The starting design was an antibody Fv that sat with both variable domains against a helix-turn-helix domain-containing protein from Lactobacillales.

Target sequence: MAKKLKLDINTEELIGSREASLEWGKQKDYVRTIYNKYPQRFPEGTIRKFGKQLIVTREGMEAVTGVKRSDLKK

Starting design: VH: QVQLVQSGAEVKKPGSSVKVSCKASGGTFSDYIVHWVRQAPGQGLEYLGYIEPPFDYTNYNEKFKGRVTITADKSTSTAYMELSSLRSEDTAVYYCARQGTRPELWKDNYWGQGTMVTVSS VL: DVVMTQSPLSLPVTLGQPASISCRSSQSRVHENAPTRLYWFQQRPGQSPRRLIYKVSNRDSGVPDRFSGSGSGTDFTLKISRVEAEDVGVYYCMQSIEGLWTFGQGTKLEIK

Computed backbone of the complex, before any changes:
Amino acid sequence: MAKKLKLDINTEELIGSREASLEWGKQKDYVRTIYNKYPQRFPEGTIRKFGKQLIVTREGMEAVTGVKRSDLKK
Amino acid sequence: QVQLVQSGAEVKKPGSSVKVSCKASGGTFSDYIVHWVRQAPGQGLEYLGYIEPPFDYTNYNEKFKGRVTITADKSTSTAYMELSSLRSEDTAVYYCARQGTRPELWKDNYWGQGTMVTVSS
Amino acid sequence: DVVMTQSPLSLPVTLGQPASISCRSSQSRVHENAPTRLYWFQQRPGQSPRRLIYKVSNRDSGVPDRFSGSGSGTDFTLKISRVEAEDVGVYYCMQSIEGLWTFGQGTKLEIK
Repeated sequence: MAKKLKLDINTEELIGSREASLEWGKQKDYVRTIYNKYPQRFPEGTIRKFGKQLIVTREGMEAVTGVKRSDLKK
Repeated sequence: QVQLVQSGAEVKKPGSSVKVSCKASGGTFSDYIVHWVRQAPGQGLEYLGYIEPPFDYTNYNEKFKGRVTITADKSTSTAYMELSSLRSEDTAVYYCARQGTRPELWKDNYWGQGTMVTVSS
Repeated sequence: DVVMTQSPLSLPVTLGQPASISCRSSQSRVHENAPTRLYWFQQRPGQSPRRLIYKVSNRDSGVPDRFSGSGSGTDFTLKISRVEAEDVGVYYCMQSIEGLWTFGQGTKLEIK
């Protein structure tokens, strides 16, 4: 079983792809669908697979969607 | 400045398909999600699905999965909704509507004029 | 399945008086950090729908300030502080979940 990434002490920046999709108001498979079809749309270092889990950063989500996490509450 | 202009009214037989177009003028086409909504005569609004053109990402109301296909042609700034295996209860006015994808566009609220689709034998 | 339930379905109102429309959702959101995406629409006779309120309480451009939205959780309200003749029409609440829209049944506002 994979836990949250241990390579970065700021684990609030690392988000499971399903959780990220839902937080940004998308269908739960949105991030995985975009990654499979357009991986280049995610800036380098902002998304990667850990086994079956796909993990994306806040930066990656903001780049792909054009919506800052802070603007989601507006 | 922004307009959504839909294709004209259609009369269809049961079992056939209809494809309604929605041409956008103004703004950058890929900055908007295009939604499709219908309204049977005297009834409320019923949602069909959407397309997000930057990725051609689609999602559909479960009720219509298998019968509805939403597409977009960026070169003509046009979205399309195709409904297959038509039945009389599909008789409705079909609307397209657009939703901005970024905060500065979230106050954009534009709907097409509607397309009457009549399904009769 | 998300169900949006409006009350009342028919709302006769005297000109200049307030009006209030309730909307209840069977589901408030799909993720604890996702904001509430609840909207209100107006459809005047013979016209396409027009959005009045986005994200519970934000008025769209050009919407008079006599319209206000409020609510949280599963219970939401649209208020019109003083009804004018131009407010006649059908009002819909709508919730967006995973980008998909679910509309309430509509509330027909009429001047009595």

All structures here were computed, so every effect on binding is a prediction and not a measurement. Numbering runs sequentially along each chain, without an antibody scheme. Binder residues carry VH or VL, and unprefixed residues are the target's.

In CDR-H2, VH Phe55 lay against a largely hydrophobic patch of Tyr30, Ile34, Tyr38, Arg41 and Val64. VH Glu52 formed a salt bridge with Lys26 and a hydrogen bond to Tyr30, while VH Tyr57 hydrogen-bonded to Gln27. In CDR-H3, VH Pro103 and VH Trp106 met Asp71.

CDR-L1 covered the helical residues Glu19, Leu22 and Glu23. In CDR-L3, VL Glu98 and VL Gly99 hydrogen-bonded to the backbone of the loop from Gly25 to Lys28. Each variant was compared with the reference, the best design up to that point.

Bearing VH P103K and VL V30H, the binder was predicted to bind far less strongly. The proline had rested on Asp71, whereas the lysine only grazed Gly66, and the histidine gave up the valine's contact with Leu22. VH Trp106 also came away from Val67 and Asp71. Compact nonpolar side chains may have suited these sites better than longer, polar ones.

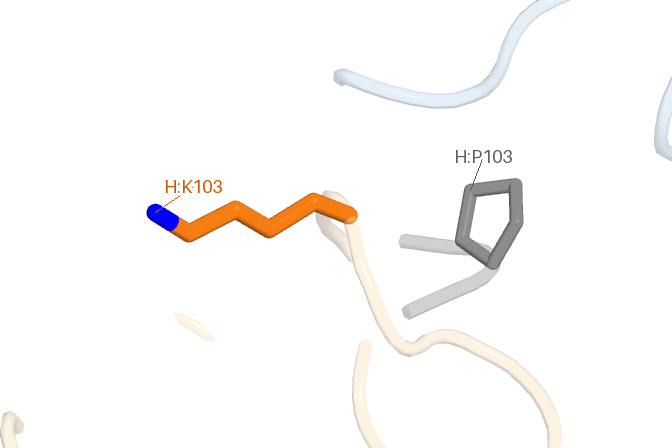
VH P103K, with the old binder laid onto the new pose, the old side chain gray and the new one orange; target residues, blue in close-ups, are too distant to appear here. Only one of the repeated predictions is pictured each time, with dashes for its possible hydrogen bonds; the text counts only contacts that most of the models share.

For predicted binding, VH F55Y with VL D60S was beneficial. The tyrosine lost the contact with Tyr30 but kept the rest of the patch and added a hydrogen bond to the Val64 backbone. Elsewhere, VL Arg37 gained one to the Trp24 backbone. VL position 60 made no lasting contact in either form, so a ring with a polar tip was the likelier, though unproven, cause. Both changes entered the reference.

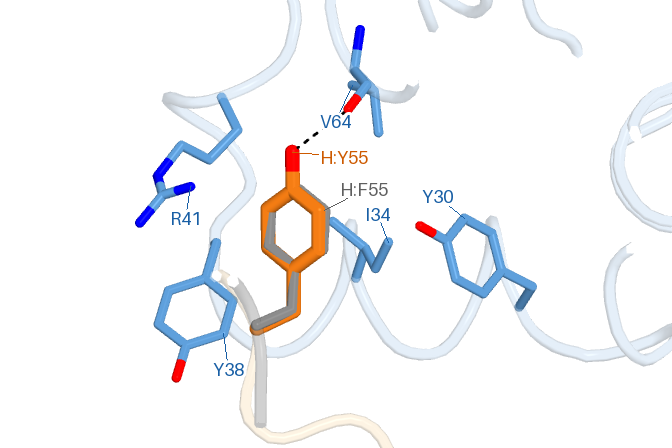
VH F55Y among target Tyr30, Ile34, Tyr38, Arg41 and Val64.

When VH Y55F and VL G99M were introduced into the reference, modelled binding declined sharply. The phenylalanine regained Tyr30 but lost Val64, hydrogen bond included. The methionine kept the glycine's backbone bond to Gly25 and leaned on Lys26. Losing the hydroxyl probably mattered, and replacing a flexible glycine may have strained the loop as well.

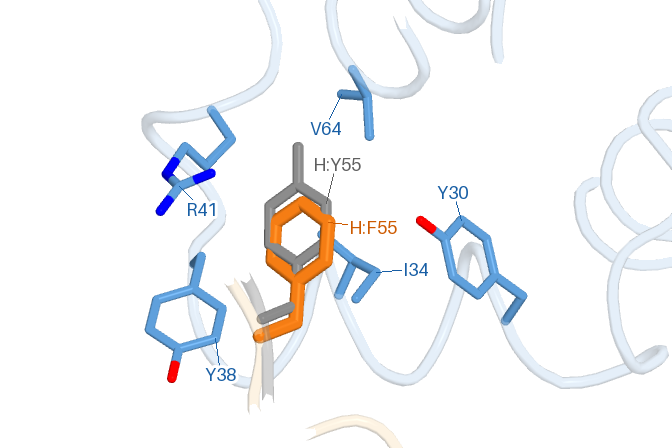
VH Y55F with target Tyr30, Ile34, Tyr38, Arg41 and Val64.

VL E98T with VL G99H likely disfavored complex formation, and by a wide margin. In the reference, the glutamate lay along Leu22 and Gln27 and bonded to the Lys28 backbone, while the glycine bonded to Gly25. The variant could not be placed reliably on the target, so its contacts were unknown. Such a close approach to the target's backbone may leave little room for branching or a ring.

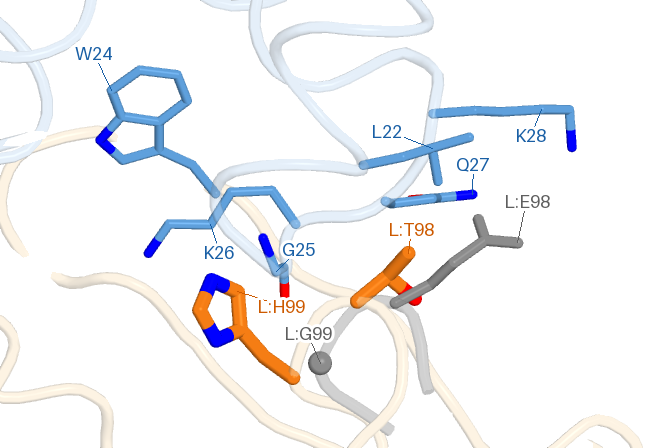
VL E98T and VL G99H laid onto the earlier pose, beside target Leu22 and Trp24 through Lys28.

The model output for VH T101Y with VL N58W was greatly impaired binding. The tyrosine, like the threonine, only brushed Thr65 and Val67, and it added a faint touch on Lys26. The tryptophan settled against Lys74, which the asparagine had hardly reached, but VL Arg37 lost its bond to Trp24. These modest shifts did not explain so large a decline.

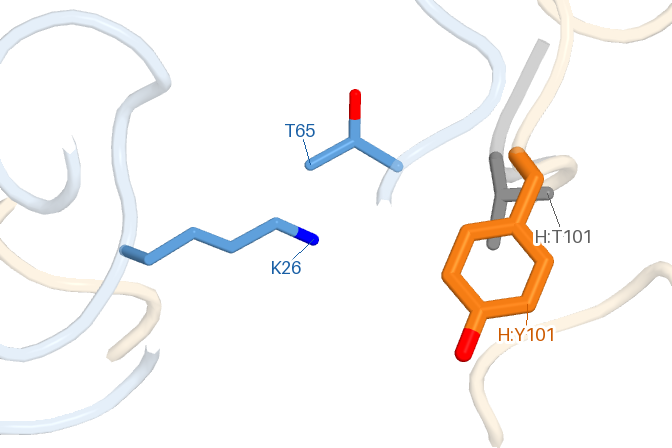
VH T101Y near target Lys26 and Thr65.

With VH Y55E and VL H31W, the binder was expected to hold the target far more weakly. No dependable pose emerged. The glutamate put a charge where a ring had covered Ile34, Tyr38 and Val64, and burying it would probably be costly even near Arg41. The tryptophan may also have been too large for the histidine's place against Glu19 and Leu22.

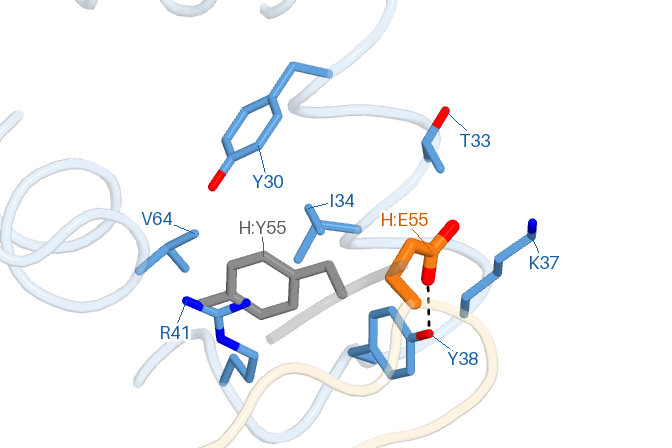
VH Y55E amid target residues including Ile34, Lys37, Tyr38, Arg41 and Val64.

For computed binding, VH Y55Q with VL N58E was very harmful. The binder's position was again unresolved. VL Asn58 had only skirted Lys74, so suspicion fell mainly on the loss of the tyrosine. Glutamine is neutral and can form hydrogen bonds, but it offers no broad ring to a hydrophobic surface.

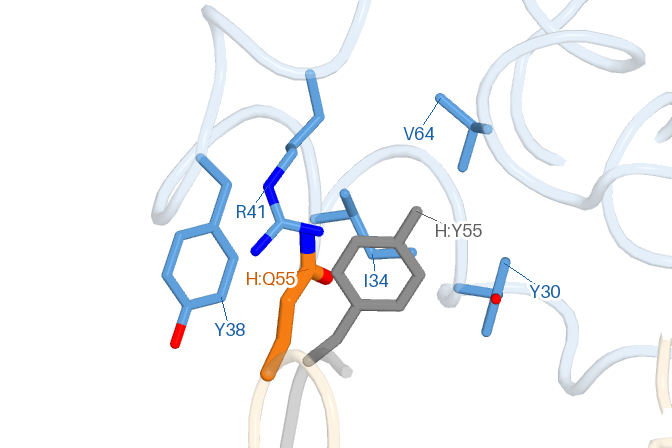
VH Y55Q laid onto the earlier pose, with target Tyr30, Ile34, Tyr38, Arg41 and Val64.

Once VH Q99F and VL R37Q were placed in the reference, predicted binding improved. Neither new residue held a steady contact with the target, and the arginine's bond to the Trp24 backbone disappeared. VL Pro35 moved its contact from Leu72 to Gly25. The contacts did not account for the gain, which may have come from how the loops were supported within the Fv. Both changes were carried forward.

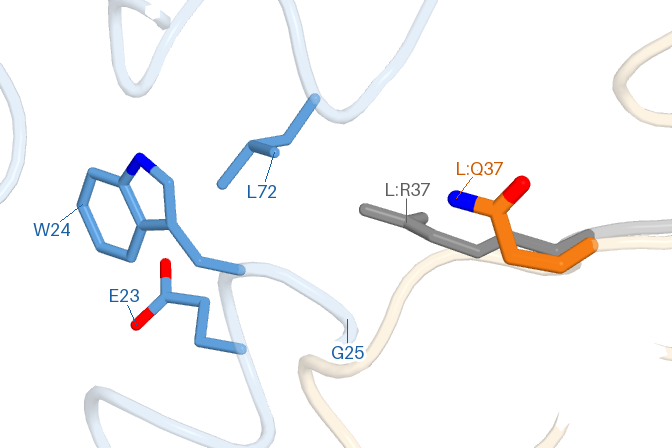
VL R37Q with target Glu23, Trp24, Gly25 and Leu72.

VH Y55L together with VL Q37R likely worked strongly against complex formation. The variant gave no trustworthy pose. The arginine had been compatible with a defined pose in earlier designs, which pointed toward the leucine. Although hydrophobic, leucine lacks both the flat ring that covered the patch and the hydroxyl that could reach the Val64 backbone.

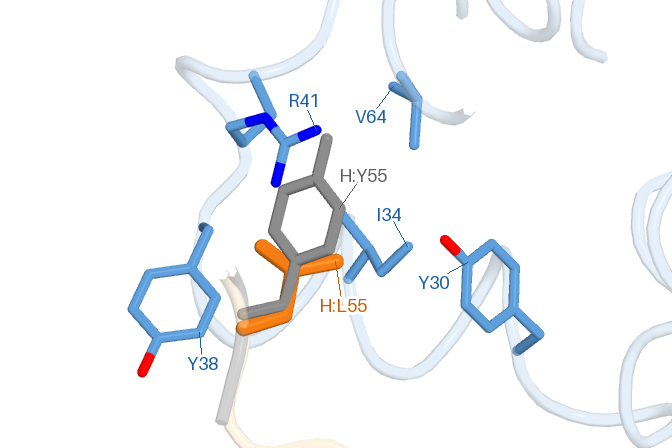
VH Y55L facing target Tyr30, Ile34, Tyr38, Arg41 and Val64.

For VH W106H with VL H31R, the model returned severely impaired binding. The tryptophan had covered Val67 and Asp71, while the smaller histidine merely grazed Lys74. VL Arg31 kept the contact with Leu22, but VL Asn33 left Glu23, VL Pro35 left Gly25, and VL Glu98 lost a backbone bond to Gln27. Both domains seemed to have loosened.

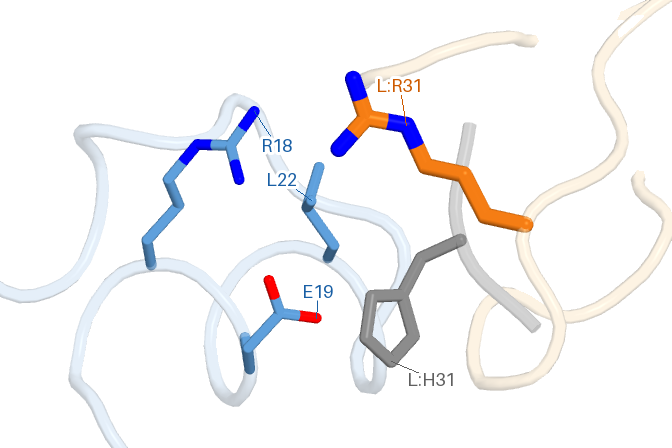
VL H31R beside target Arg18, Glu19 and Leu22.

Carrying VH P54T and VH Y55H, the binder was modelled as binding much less strongly. In the reference, the proline's backbone accepted a hydrogen bond from Arg41, next to the tyrosine's patch. The new contacts could not be read because the pose was uncertain. Histidine is shorter and more polar than tyrosine, so aromatic character alone may not have sufficed, though the threonine could also have reshaped the loop.

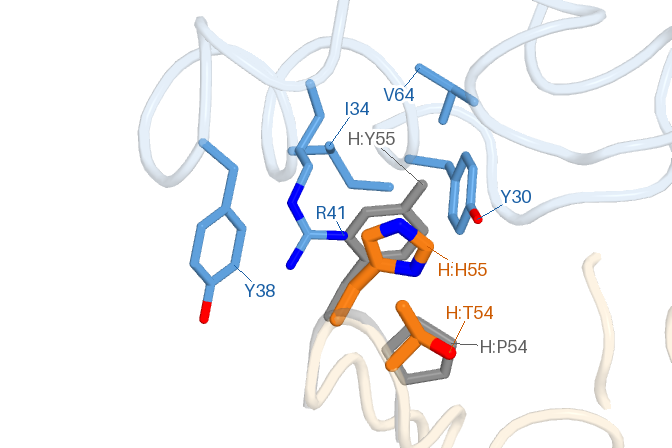
VH P54T and VH Y55H laid onto the earlier pose, near target Tyr30, Ile34, Tyr38, Arg41 and Val64.

For binding to the target, VH T101Y with VL E98T was predicted to be harmful. The tyrosine, at a site that had scarcely touched the target, hydrogen-bonded to Tyr30. VL Thr98 met Lys26 and bonded to Gln27, but lacked the glutamate's contacts with Leu22 and the Lys28 backbone. VH Tyr57 also lost its bond to Gln27. The new interactions apparently did not repay the lost ones.

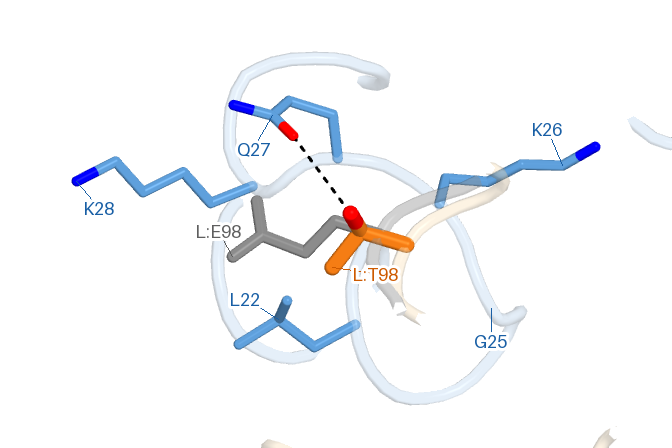
VL E98T with target Leu22 and Gly25 through Lys28.

When VL N33E and VL A34W were added to the reference, computed binding declined. The asparagine had rested against Glu23, and the glutamate now set a negative charge beside that acid. The tryptophan made fuller contact with Leu22 and Glu23 than the alanine had, but VL His31 lost Leu22 and VL Pro35 lost Gly25. Repulsion and crowding were both plausible causes.

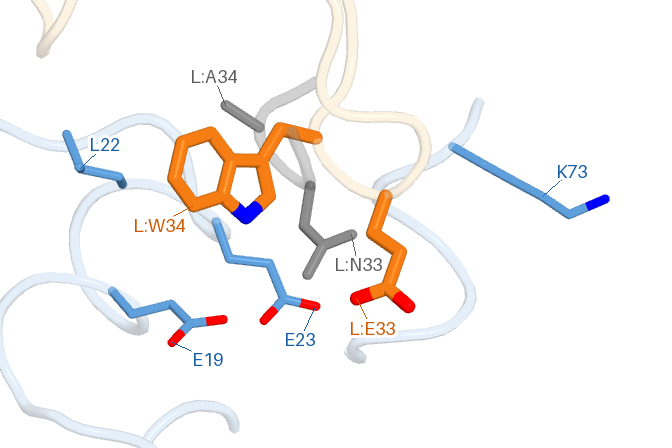
VL N33E and VL A34W near target Glu19, Leu22, Glu23 and Lys73.

VH R102N with VL N33Y likely disfavored complex formation. VH position 102 stayed at the fringe near Gly66, and the tyrosine lay on Glu23 as its predecessor had. However, VL Pro35 shifted from Gly25 back to Leu72, and VL Lys55 lost hydrogen bonds to the backbone of Asp71 and Leu72. This suggested a less favorable seating of VL.

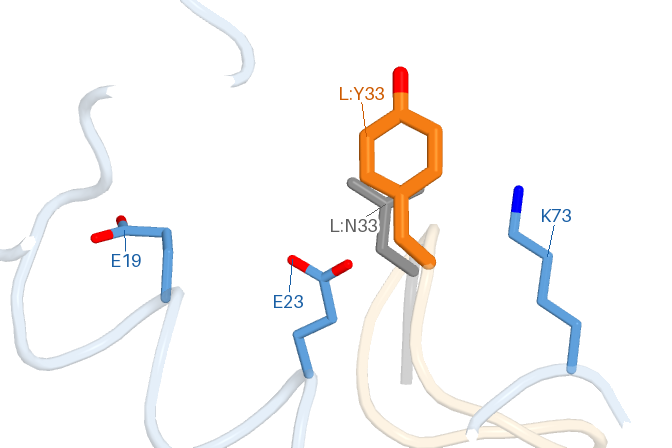
VL N33Y with target Glu19, Glu23 and Lys73.

Modelling of VL H31R with VL G99N indicated heavily impaired binding. The arginine retained the contact with Leu22 but came close to the like charge of Arg18. The asparagine, much like the glycine in this reference, only skimmed the loop around Gly25. VH Pro54 lost its bond to Arg41, as did VL Lys55 its bonds to Asp71 and Leu72. Repulsion may have contributed, although it was not noted in the earlier variant with VL Arg31.

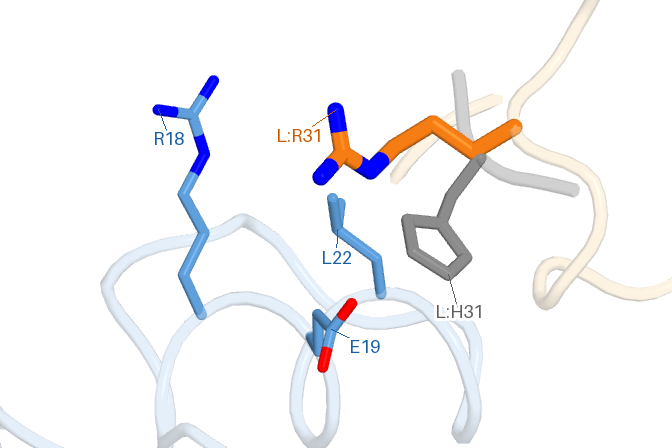
VL H31R and target Arg18, Glu19 and Leu22.

Bearing VH Y57L and VL E98T, the binder had far weaker predicted binding. No reliable placement was found. Both original residues had hydrogen-bonded to Gln27, and the tyrosine had also lain over Tyr30 and Thr33. Since VL Thr98 had allowed a defined pose with a different partner change, losing the tyrosine probably added to the damage.

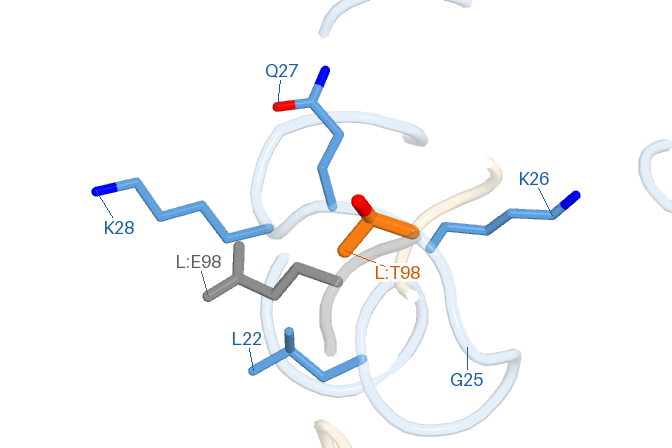
VL E98T beside target Leu22, Gly25, Lys26, Gln27 and Lys28.

For modelled binding, VH P54I with VL N58P was beneficial. The isoleucine only brushed Arg41, to which the old proline's backbone had bonded, and VL Pro58 gave up the asparagine's faint contact with Lys74. Direct contacts therefore offered no explanation. Removing one proline and adding another alters backbone freedom, so loop shape may have been responsible. This variant became the reference.

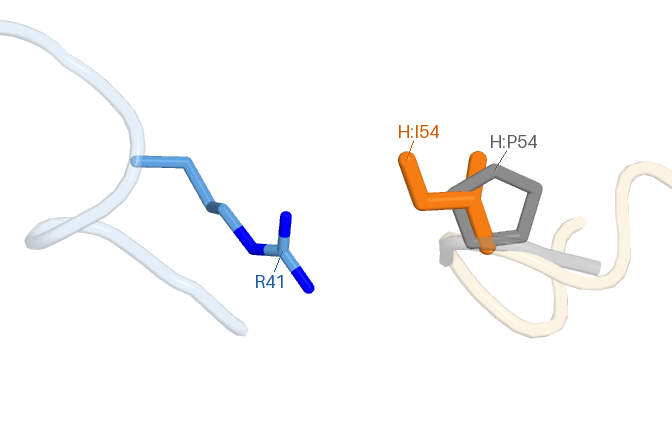
VH P54I next to target Arg41.

When VH D56S and VH Y57I were introduced, predicted binding fell steeply. The pose was too uncertain to interpret. The aspartate had made only glancing contact with Lys37 and Tyr38, whereas the tyrosine had bonded to Gln27 and covered Tyr30 and Thr33. As with leucine, an aliphatic side chain probably could not do both jobs.

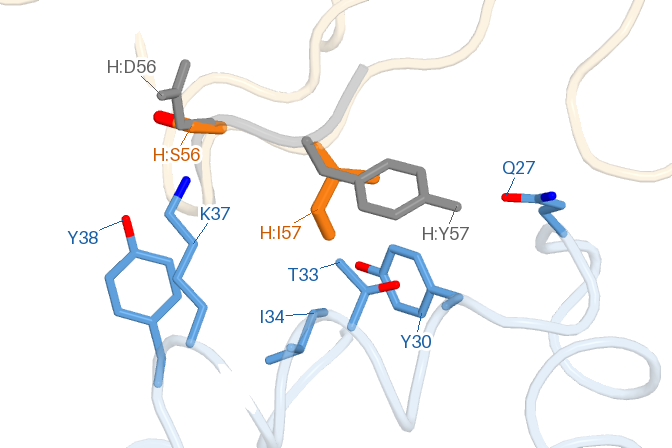
VH D56S and VH Y57I laid onto the earlier pose, with target Gln27, Tyr30, Thr33, Ile34, Lys37 and Tyr38.

The best design overall combined VH P54I, F55Y and Q99F with VL R37Q, N58P and D60S. It was predicted to bind far better than the start, and its interface was modelled with confidence.

Final design: VH: QVQLVQSGAEVKKPGSSVKVSCKASGGTFSDYIVHWVRQAPGQGLEYLGYIEPIYDYTNYNEKFKGRVTITADKSTSTAYMELSSLRSEDTAVYYCARFGTRPELWKDNYWGQGTMVTVSS VL: DVVMTQSPLSLPVTLGQPASISCRSSQSRVHENAPTQLYWFQQRPGQSPRRLIYKVSPRSSGVPDRFSGSGSGTDFTLKISRVEAEDVGVYYCMQSIEGLWTFGQGTKLEIK

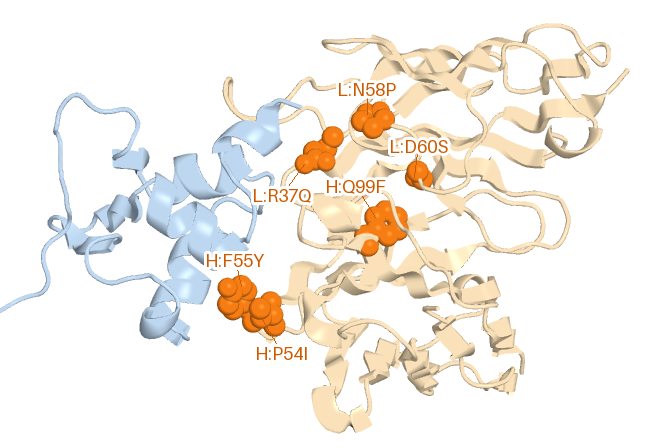
The final complex, with the target pale blue, the binder pale orange and side chains that differ from the start as orange spheres.

Taken together, the predictions favored a binder anchored through CDR-H2. Tyrosine suited VH position 55, covering Ile34, Tyr38, Arg41 and Val64 while bonding to the target's backbone, and a second tyrosine suited VH position 57 against Gln27, Tyr30 and Thr33. VH Glu52 kept its salt bridge with Lys26, though it was never varied. The favored designs also had VH Pro103 and VH Trp106 by Val67 and Asp71, the modestly sized VL Val30, VL His31 and VL Asn33 along the Leu22 helix, and VL Glu98 with VL Gly99 against the Gly25 to Lys28 loop.

The predictions disfavored variants that replaced either tyrosine, shrank VH Trp106, shortened VL Glu98, enlarged VL Gly99, or brought like charges near Arg18 or Glu23. Because the changes came in pairs, each of these preferences remained an inference. The predicted gains came with the main contacts preserved, a hydroxyl added within reach of the target's backbone, and changes at nearby positions that had little contact with the target afterward.